Biochemist: Which surface of the target does this minibinder cover?

Structural biologist: A helical face and the neighbouring strand edge of a eukaryotic DNL-type domain-containing protein. All structures and binding outcomes here are computed, not measured.

Biochemist: The target sequence is: MVKHKDYKKSDLVSILSSNVSKERNRAVKLLKKFEPLPRKHLDSKFDPKSAVVHKYSSLKAFMCWRCDKVKQTNVKVHWDTSEGLKVICISCHGNLLAMKEVEKVRKENNTNKEIVKNLSNM

The starting binder is: SEEEFEFDFEFSDEEFEEIKKALVSIIKNKPLSREARVFYTYMLKILSLIFGDDDGEVRINFNL

Folding the sequences together gives this model.
Amino acid sequence: MVKHKDYKKSDLVSILSSNVSKERNRAVKLLKKFEPLPRKHLDSKFDPKSAVVHKYSSLKAFMCWRCDKVKQTNVKVHWDTSEGLKVICISCHGNLLAMKEVEKVRKENNTNKEIVKNLSNM
Amino acid sequence: SEEEFEFDFEFSDEEFEEIKKALVSIIKNKPLSREARVFYTYMLKILSLIFGDDDGEVRINFNL
């Protein structure tokens, strides 16, 4: 008797694009048993340029690049980065956008502090 | 900040309008951090896109 628990994670991920719903649903179930890797961090080489949010009339199964969780939903994000195209879930895309906004505000605050400092030296 | 937000789209079509109303209320009426405002505004935009039966795409170019 052959045991299905011998599947590699990468093999299960490749099955997510199958046209056979029973295969996809089993792969999703098995992938949920894997402990997700830590969320990926974007370093200074990473410069998000654009994203395409794809909406489908049916559920799609995919692995989110950032959170390493299998998703079965009708929306996925193709995120064009300096390190290549990444497929991520909408929650991860939303969090990355929120992190970018915090970085932008931090830069603006540092500029304002520099202006105030220069004025006080007068 | 290392704060992460969660918003799962495991909702039925029946819950769509209630969730949309809740998101609008959060954005309009709650004192949100800047990152929370970006996150929930994005979720509202995505929820509005997935409403309906047709396939679609939206290109998002953020200079944030």

The first step makes the binder replacements F39M and D53G. What happens?

Structural biologist: Phe39, on the binder's second helix, lies against target Ser91, Gly94 and Asn95, while loop residue Asp53 grazes target Lys55 and Ser57. The pair ranks worse. Met39 touches target Gly94 and Ala98, and Gly53 gains a backbone hydrogen bond to target Lys55. A flat ring may cover that glycine patch better.

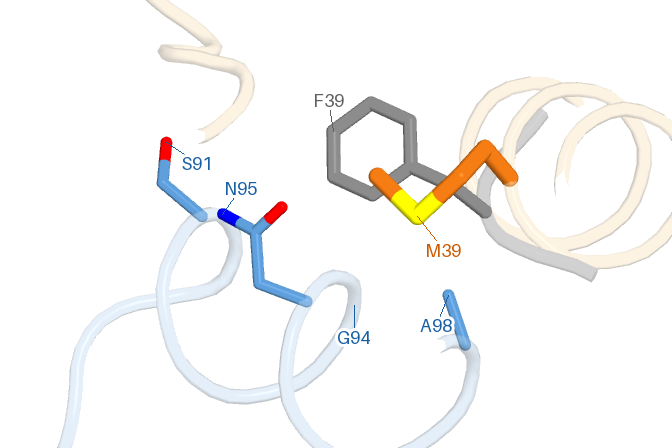
F39M beside target Ser91, Gly94, Asn95 and Ala98, with the old side chain gray, the new orange and target residues blue. These views use one predicted model apiece and draw its polar contacts as dashes; the text counts only contacts that most of the models share.

Biochemist: From the start again, what about D53G with F11N?

Structural biologist: Asp53 has only those glancing contacts, and loop residue Phe11 has no lasting ones. This comes out ahead in the prediction and becomes the best design so far. The backbones of binder Gly53 and Leu49 now bond to target Lys55, while Asn11 stays unengaged. Glycine's flexibility may help, though neither replacement is tested alone.

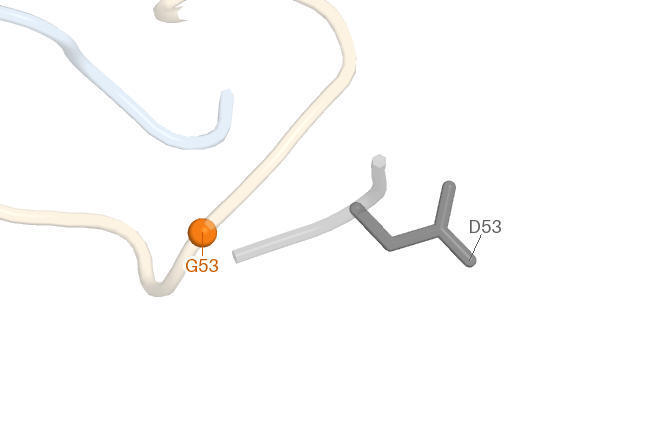
D53G, with the old binder laid onto the new pose.

Biochemist: Building on that, F39T, L49D and E57S?

Structural biologist: Phe39 covers target Gly94 and Asn95, helical Leu49 holds target Lys55, and strand residue Glu57 meets target His54. The variant ranks far worse, and no reliable bound arrangement emerges. Shrinking all three side chains may remove too much packing.

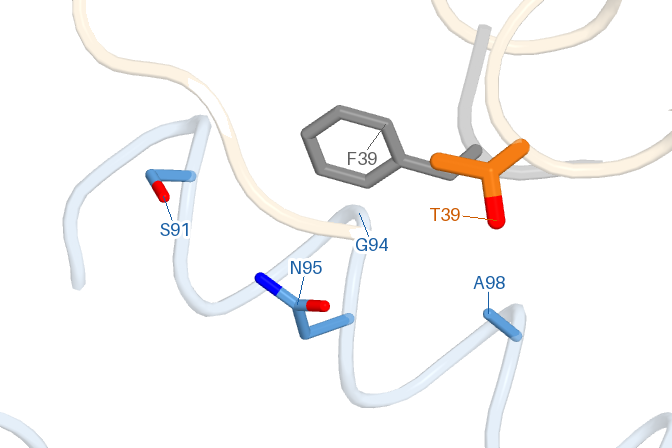
F39T overlaid on the earlier pose, near target Gly94 and Asn95.

Biochemist: And E4D with L49Q?

Structural biologist: Loop residue Glu4 forms salt bridges with target Arg39 and Arg66; Leu49 both touches and bonds to target Lys55. The ranking hardly moves, so neither is kept. Asp4 preserves both bridges and Gln49 the backbone bond, suggesting that charge and backbone matter more here than exact shape.

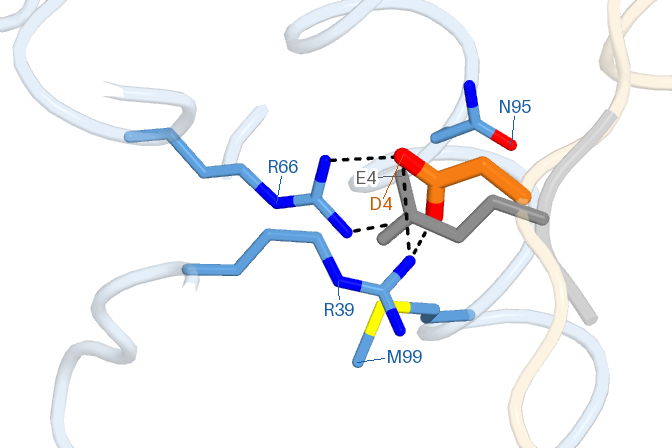
E4D with target Arg39, Arg66 and Asn95.

Biochemist: How do G53W and F62V fare?

Structural biologist: Gly53 bonds to target Lys55, and Phe62, in the binder's tail, rests against target Lys49 and Leu97. Together they are predicted to destabilize the complex greatly. The binder cannot be placed with confidence; perhaps tryptophan restricts the loop while valine leaves the target's leucine uncovered.

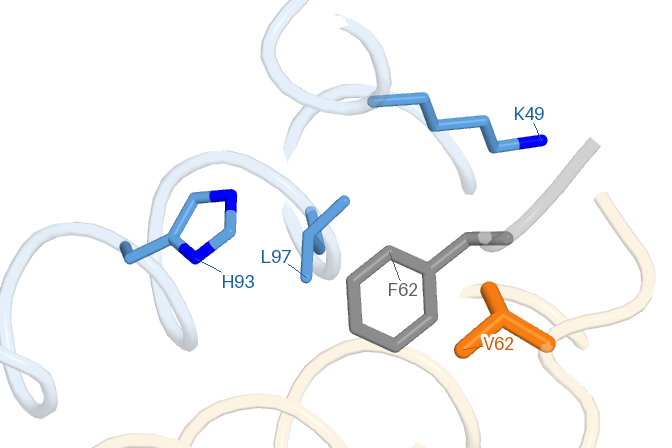
F62V overlaid on the earlier pose, near target Lys49, His93 and Leu97.

Biochemist: What about D55G and V58I?

Structural biologist: Loop residue Asp55 touches target Ser57, and strand residue Val58 pairs backbone to backbone with target Val53. The prediction is essentially level, and neither is adopted. Both new residues only brush the target, while binder Glu10 gains contact with target Ile90, possibly compensating.

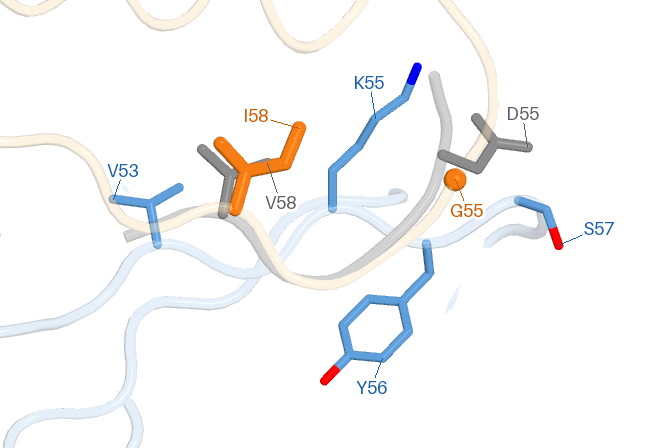
V58I and D55G beside target Val53, Lys55, Tyr56 and Ser57.

Biochemist: What does the step with F39H and Y42G do?

Structural biologist: Phe39 covers target Gly94 and Asn95. One helical turn along, Tyr42 nestles among target Ile90, His93, Gly94 and Leu97, hydrogen bonding to the histidine. This comes out far behind in the prediction, without a dependable pose. Glycine presumably empties a central contact and loosens the helix, although His39 may contribute.

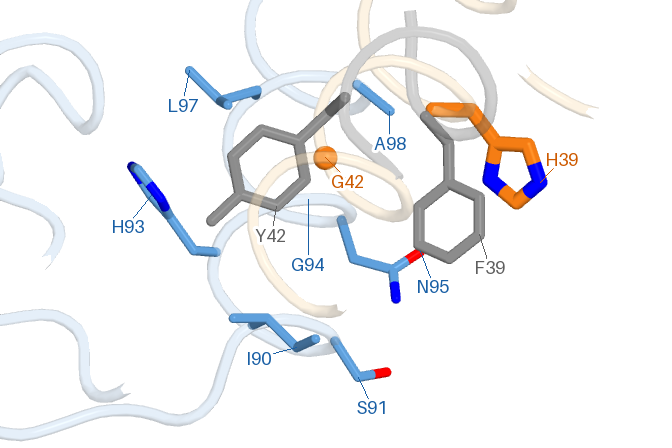
Y42G and F39H overlaid on the earlier pose, near target Ile90, His93, Gly94 and Leu97.

Biochemist: And E4W, E35Y and V58W together?

Structural biologist: Glu4 bridges the target's arginines, helical Glu35 touches target Ala98 and Val102, and Val58 pairs with target Val53. The set is expected to hurt badly. The binder shifts: Trp4 and Tyr35 both meet target Val102, Trp58 keeps the strand pairing, and binder Arg34 loses its salt bridge to target Glu101. Lost charge pairing is a plausible cause.

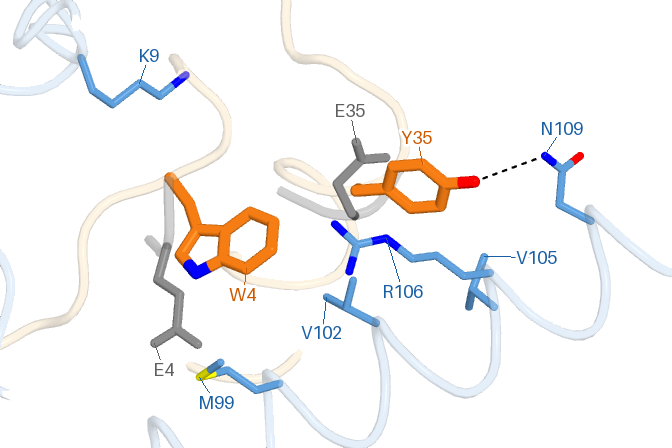
E4W and E35Y near target Val102, Val105 and Arg106, with the old binder laid onto the new pose.

Biochemist: What of V38W with I60M?

Structural biologist: Helical Val38 fits against target Leu97, Ala98 and Glu101; Ile60, in the tail, skims target Lys49 and Val53. The pair ranks worse. Trp38 merely grazes target Glu101, and Met60 target Val53. Tryptophan is probably too large for the valine's niche.

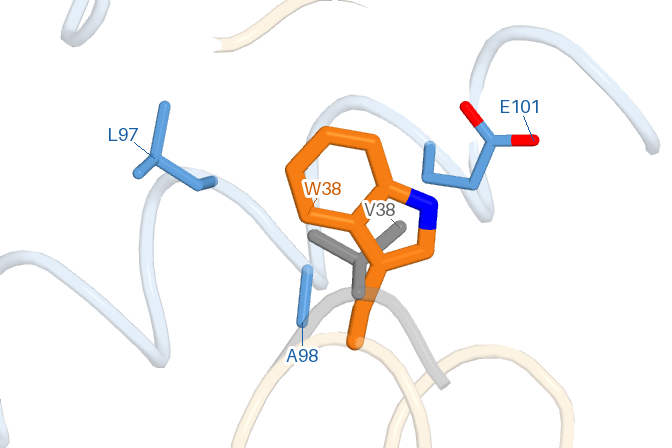
V38W beside target Leu97, Ala98 and Glu101.

Biochemist: Next, F5R, I50L and D55L?

Structural biologist: Loop residue Phe5 touches target Ala98 and bonds through its backbone to target Asn95. Helical Ile50 meets target Val75, and Asp55 target Ser57. These replacements are predicted to destabilize the complex. Both leucines find packing, but the binder shifts, Arg5 sits near target Arg106, and binder Glu4 loses its bridges. The electrostatic cost may outweigh the packing.

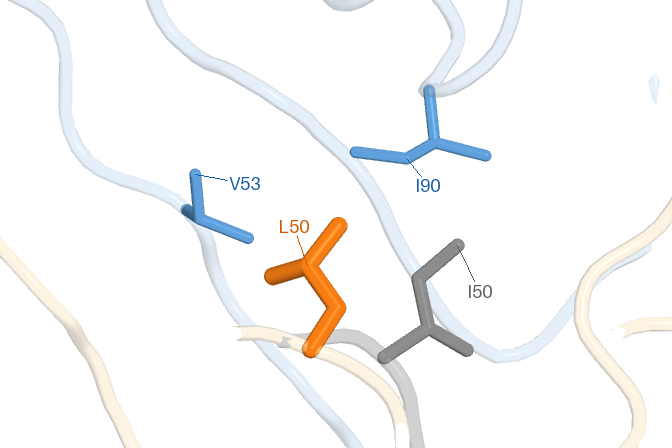
I50L near target Val53 and Ile90, with the old binder laid onto the new pose.

Biochemist: How about V38Y and F39K?

Structural biologist: Val38 and Phe39 together cover the target helix from Gly94 to Glu101. The variant ranks far worse, with no trustworthy placement. Crowding at one position and a buried charge at the other could explain it.

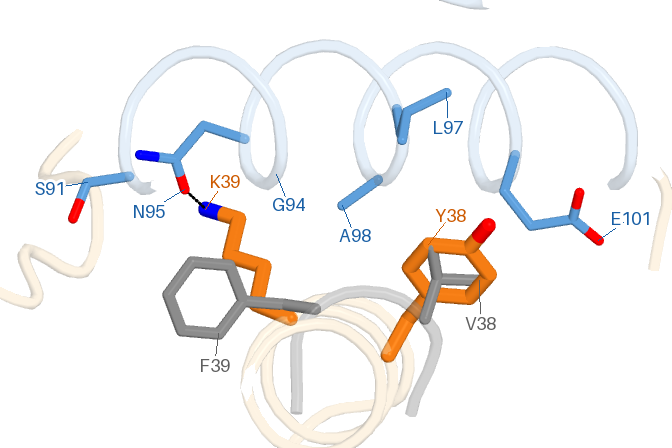
V38Y and F39K with target Gly94, Asn95, Leu97 and Glu101.

Biochemist: And F5R with V38R?

Structural biologist: Phe5 contacts target Asn95 and Ala98, and Val38 target Leu97, Ala98 and Glu101. This is expected to hurt considerably. Arg38 forms a salt bridge with target Glu101, but Arg5 scarcely reaches target Asn95, and the shifted binder loses its Glu4 bridges. The new charge pair apparently cannot repay that disruption.

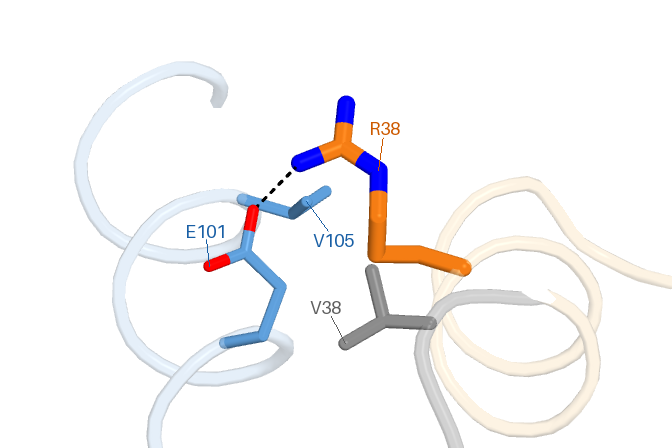
V38R near target Glu101 and Val105, with the old binder laid onto the new pose.

Biochemist: What happens with G56Y and E57N, in the binder's strand?

Structural biologist: Gly56 pairs with the backbone of target Lys55, and Glu57 leans on target His54. The ranking is about unchanged, so neither carries forward. Tyr56 keeps the pairing and adds packing, while Asn57 hydrogen bonds to the histidine. Binder Leu49 loses its bond to target Lys55, perhaps offsetting those gains.

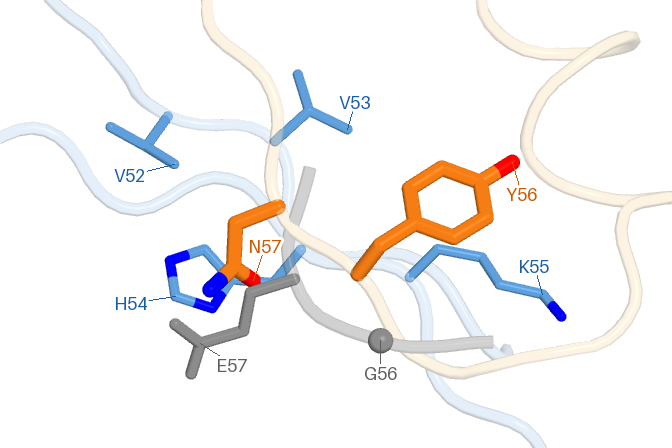
E57N and G56Y along target Val52, Val53, His54 and Lys55.

Biochemist: And the step with E4Y, F5L and G56L?

Structural biologist: Glu4 holds target Arg39 and Arg66, Phe5 meets target Asn95 and Ala98, and Gly56 pairs with target Lys55. This comes out behind in the prediction. Both leucines retain the backbone bonds, but Leu5 loses the alanine contact and Tyr4 cannot form salt bridges. The missing charge is again a suspect.

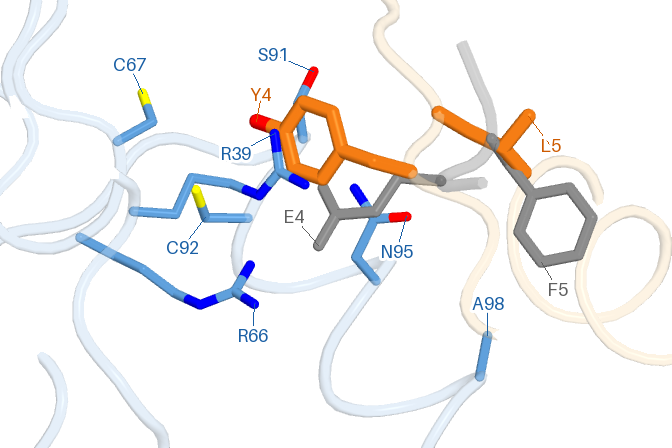
E4Y and F5L with target Arg39, Arg66, Asn95 and Ala98.

Biochemist: What about E2I, D55E and V58Y?

Structural biologist: Glu2, in the opening loop, brushes target Val102; Asp55 touches target Ser57, and Val58 pairs with target Val53. The combination ranks better and becomes the best design so far. Tyr58 keeps the pairing and lies against target Lys55, Glu55 meets target Tyr56, and Ile2 grazes target Arg106. Binder Ile50 adds a backbone bond to target Asn74. A ring against the lysine's hydrocarbon stem may help, but its share is not isolated.

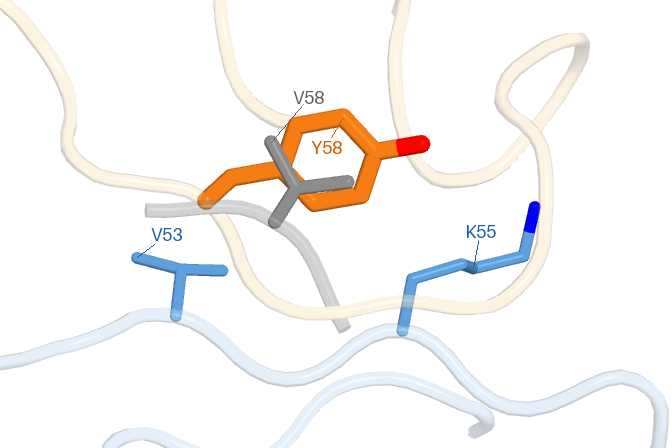
V58Y beside target Val53 and Lys55.

Biochemist: From there, F7M, L32I and I46V?

Structural biologist: Loop residues Phe7 and Leu32 make no persistent contact, while helical Ile46 spans target Val53 and Ile90. The set is expected to hurt. Met7 and Ile32 remain unengaged, and Val46 reaches only target Ile90. Valine may be too short, though effects within the binder are also possible.

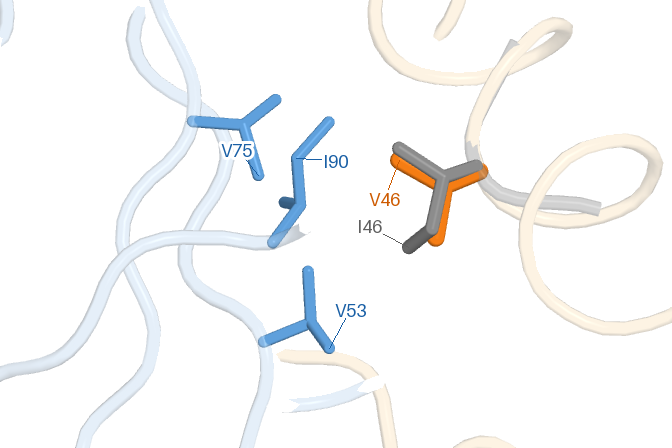
I46V with target Val53, Val75 and Ile90.

Biochemist: Which design is best overall?

Structural biologist: The one carrying E2I, F11N, D53G, D55E and V58Y. It ranks far better than the start, with a confidently predicted interface.

Its sequence is: SIEEFEFDFENSDEEFEEIKKALVSIIKNKPLSREARVFYTYMLKILSLIFGGDEGEYRINFNL

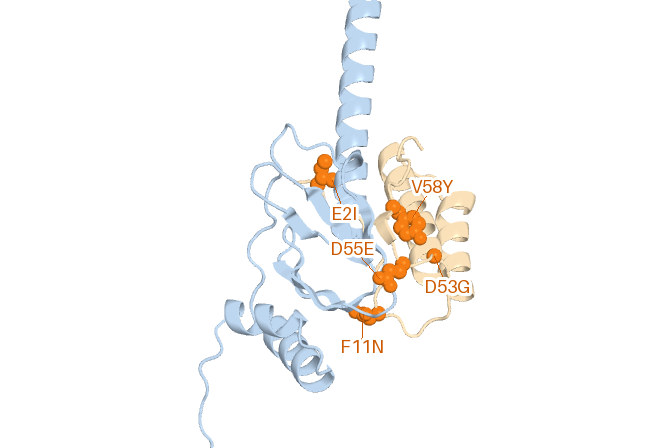
The final complex, with the target pale blue, the binder pale orange and side chains that differ from the start as orange spheres.

Biochemist: So what does this target want from a binder?

Structural biologist: Replacements always come in groups here, so individual preferences are inferences. Against the target's helix, the predictions favor a binder with compact Val38 and aromatic Phe39 and Tyr42, flanked by hydrophobes as large as Ile46 and Phe62. They favor an acidic residue at binder position 4, facing target Arg39 and Arg66. Along the target's strand, they favor backbone pairing from binder positions 56 and 58, where side chains can vary, with Gly53 and Tyr58 in the best combination. They disfavor bulk at binder position 38, arginine at 5, losing the charge at 4, and trimming the central rings.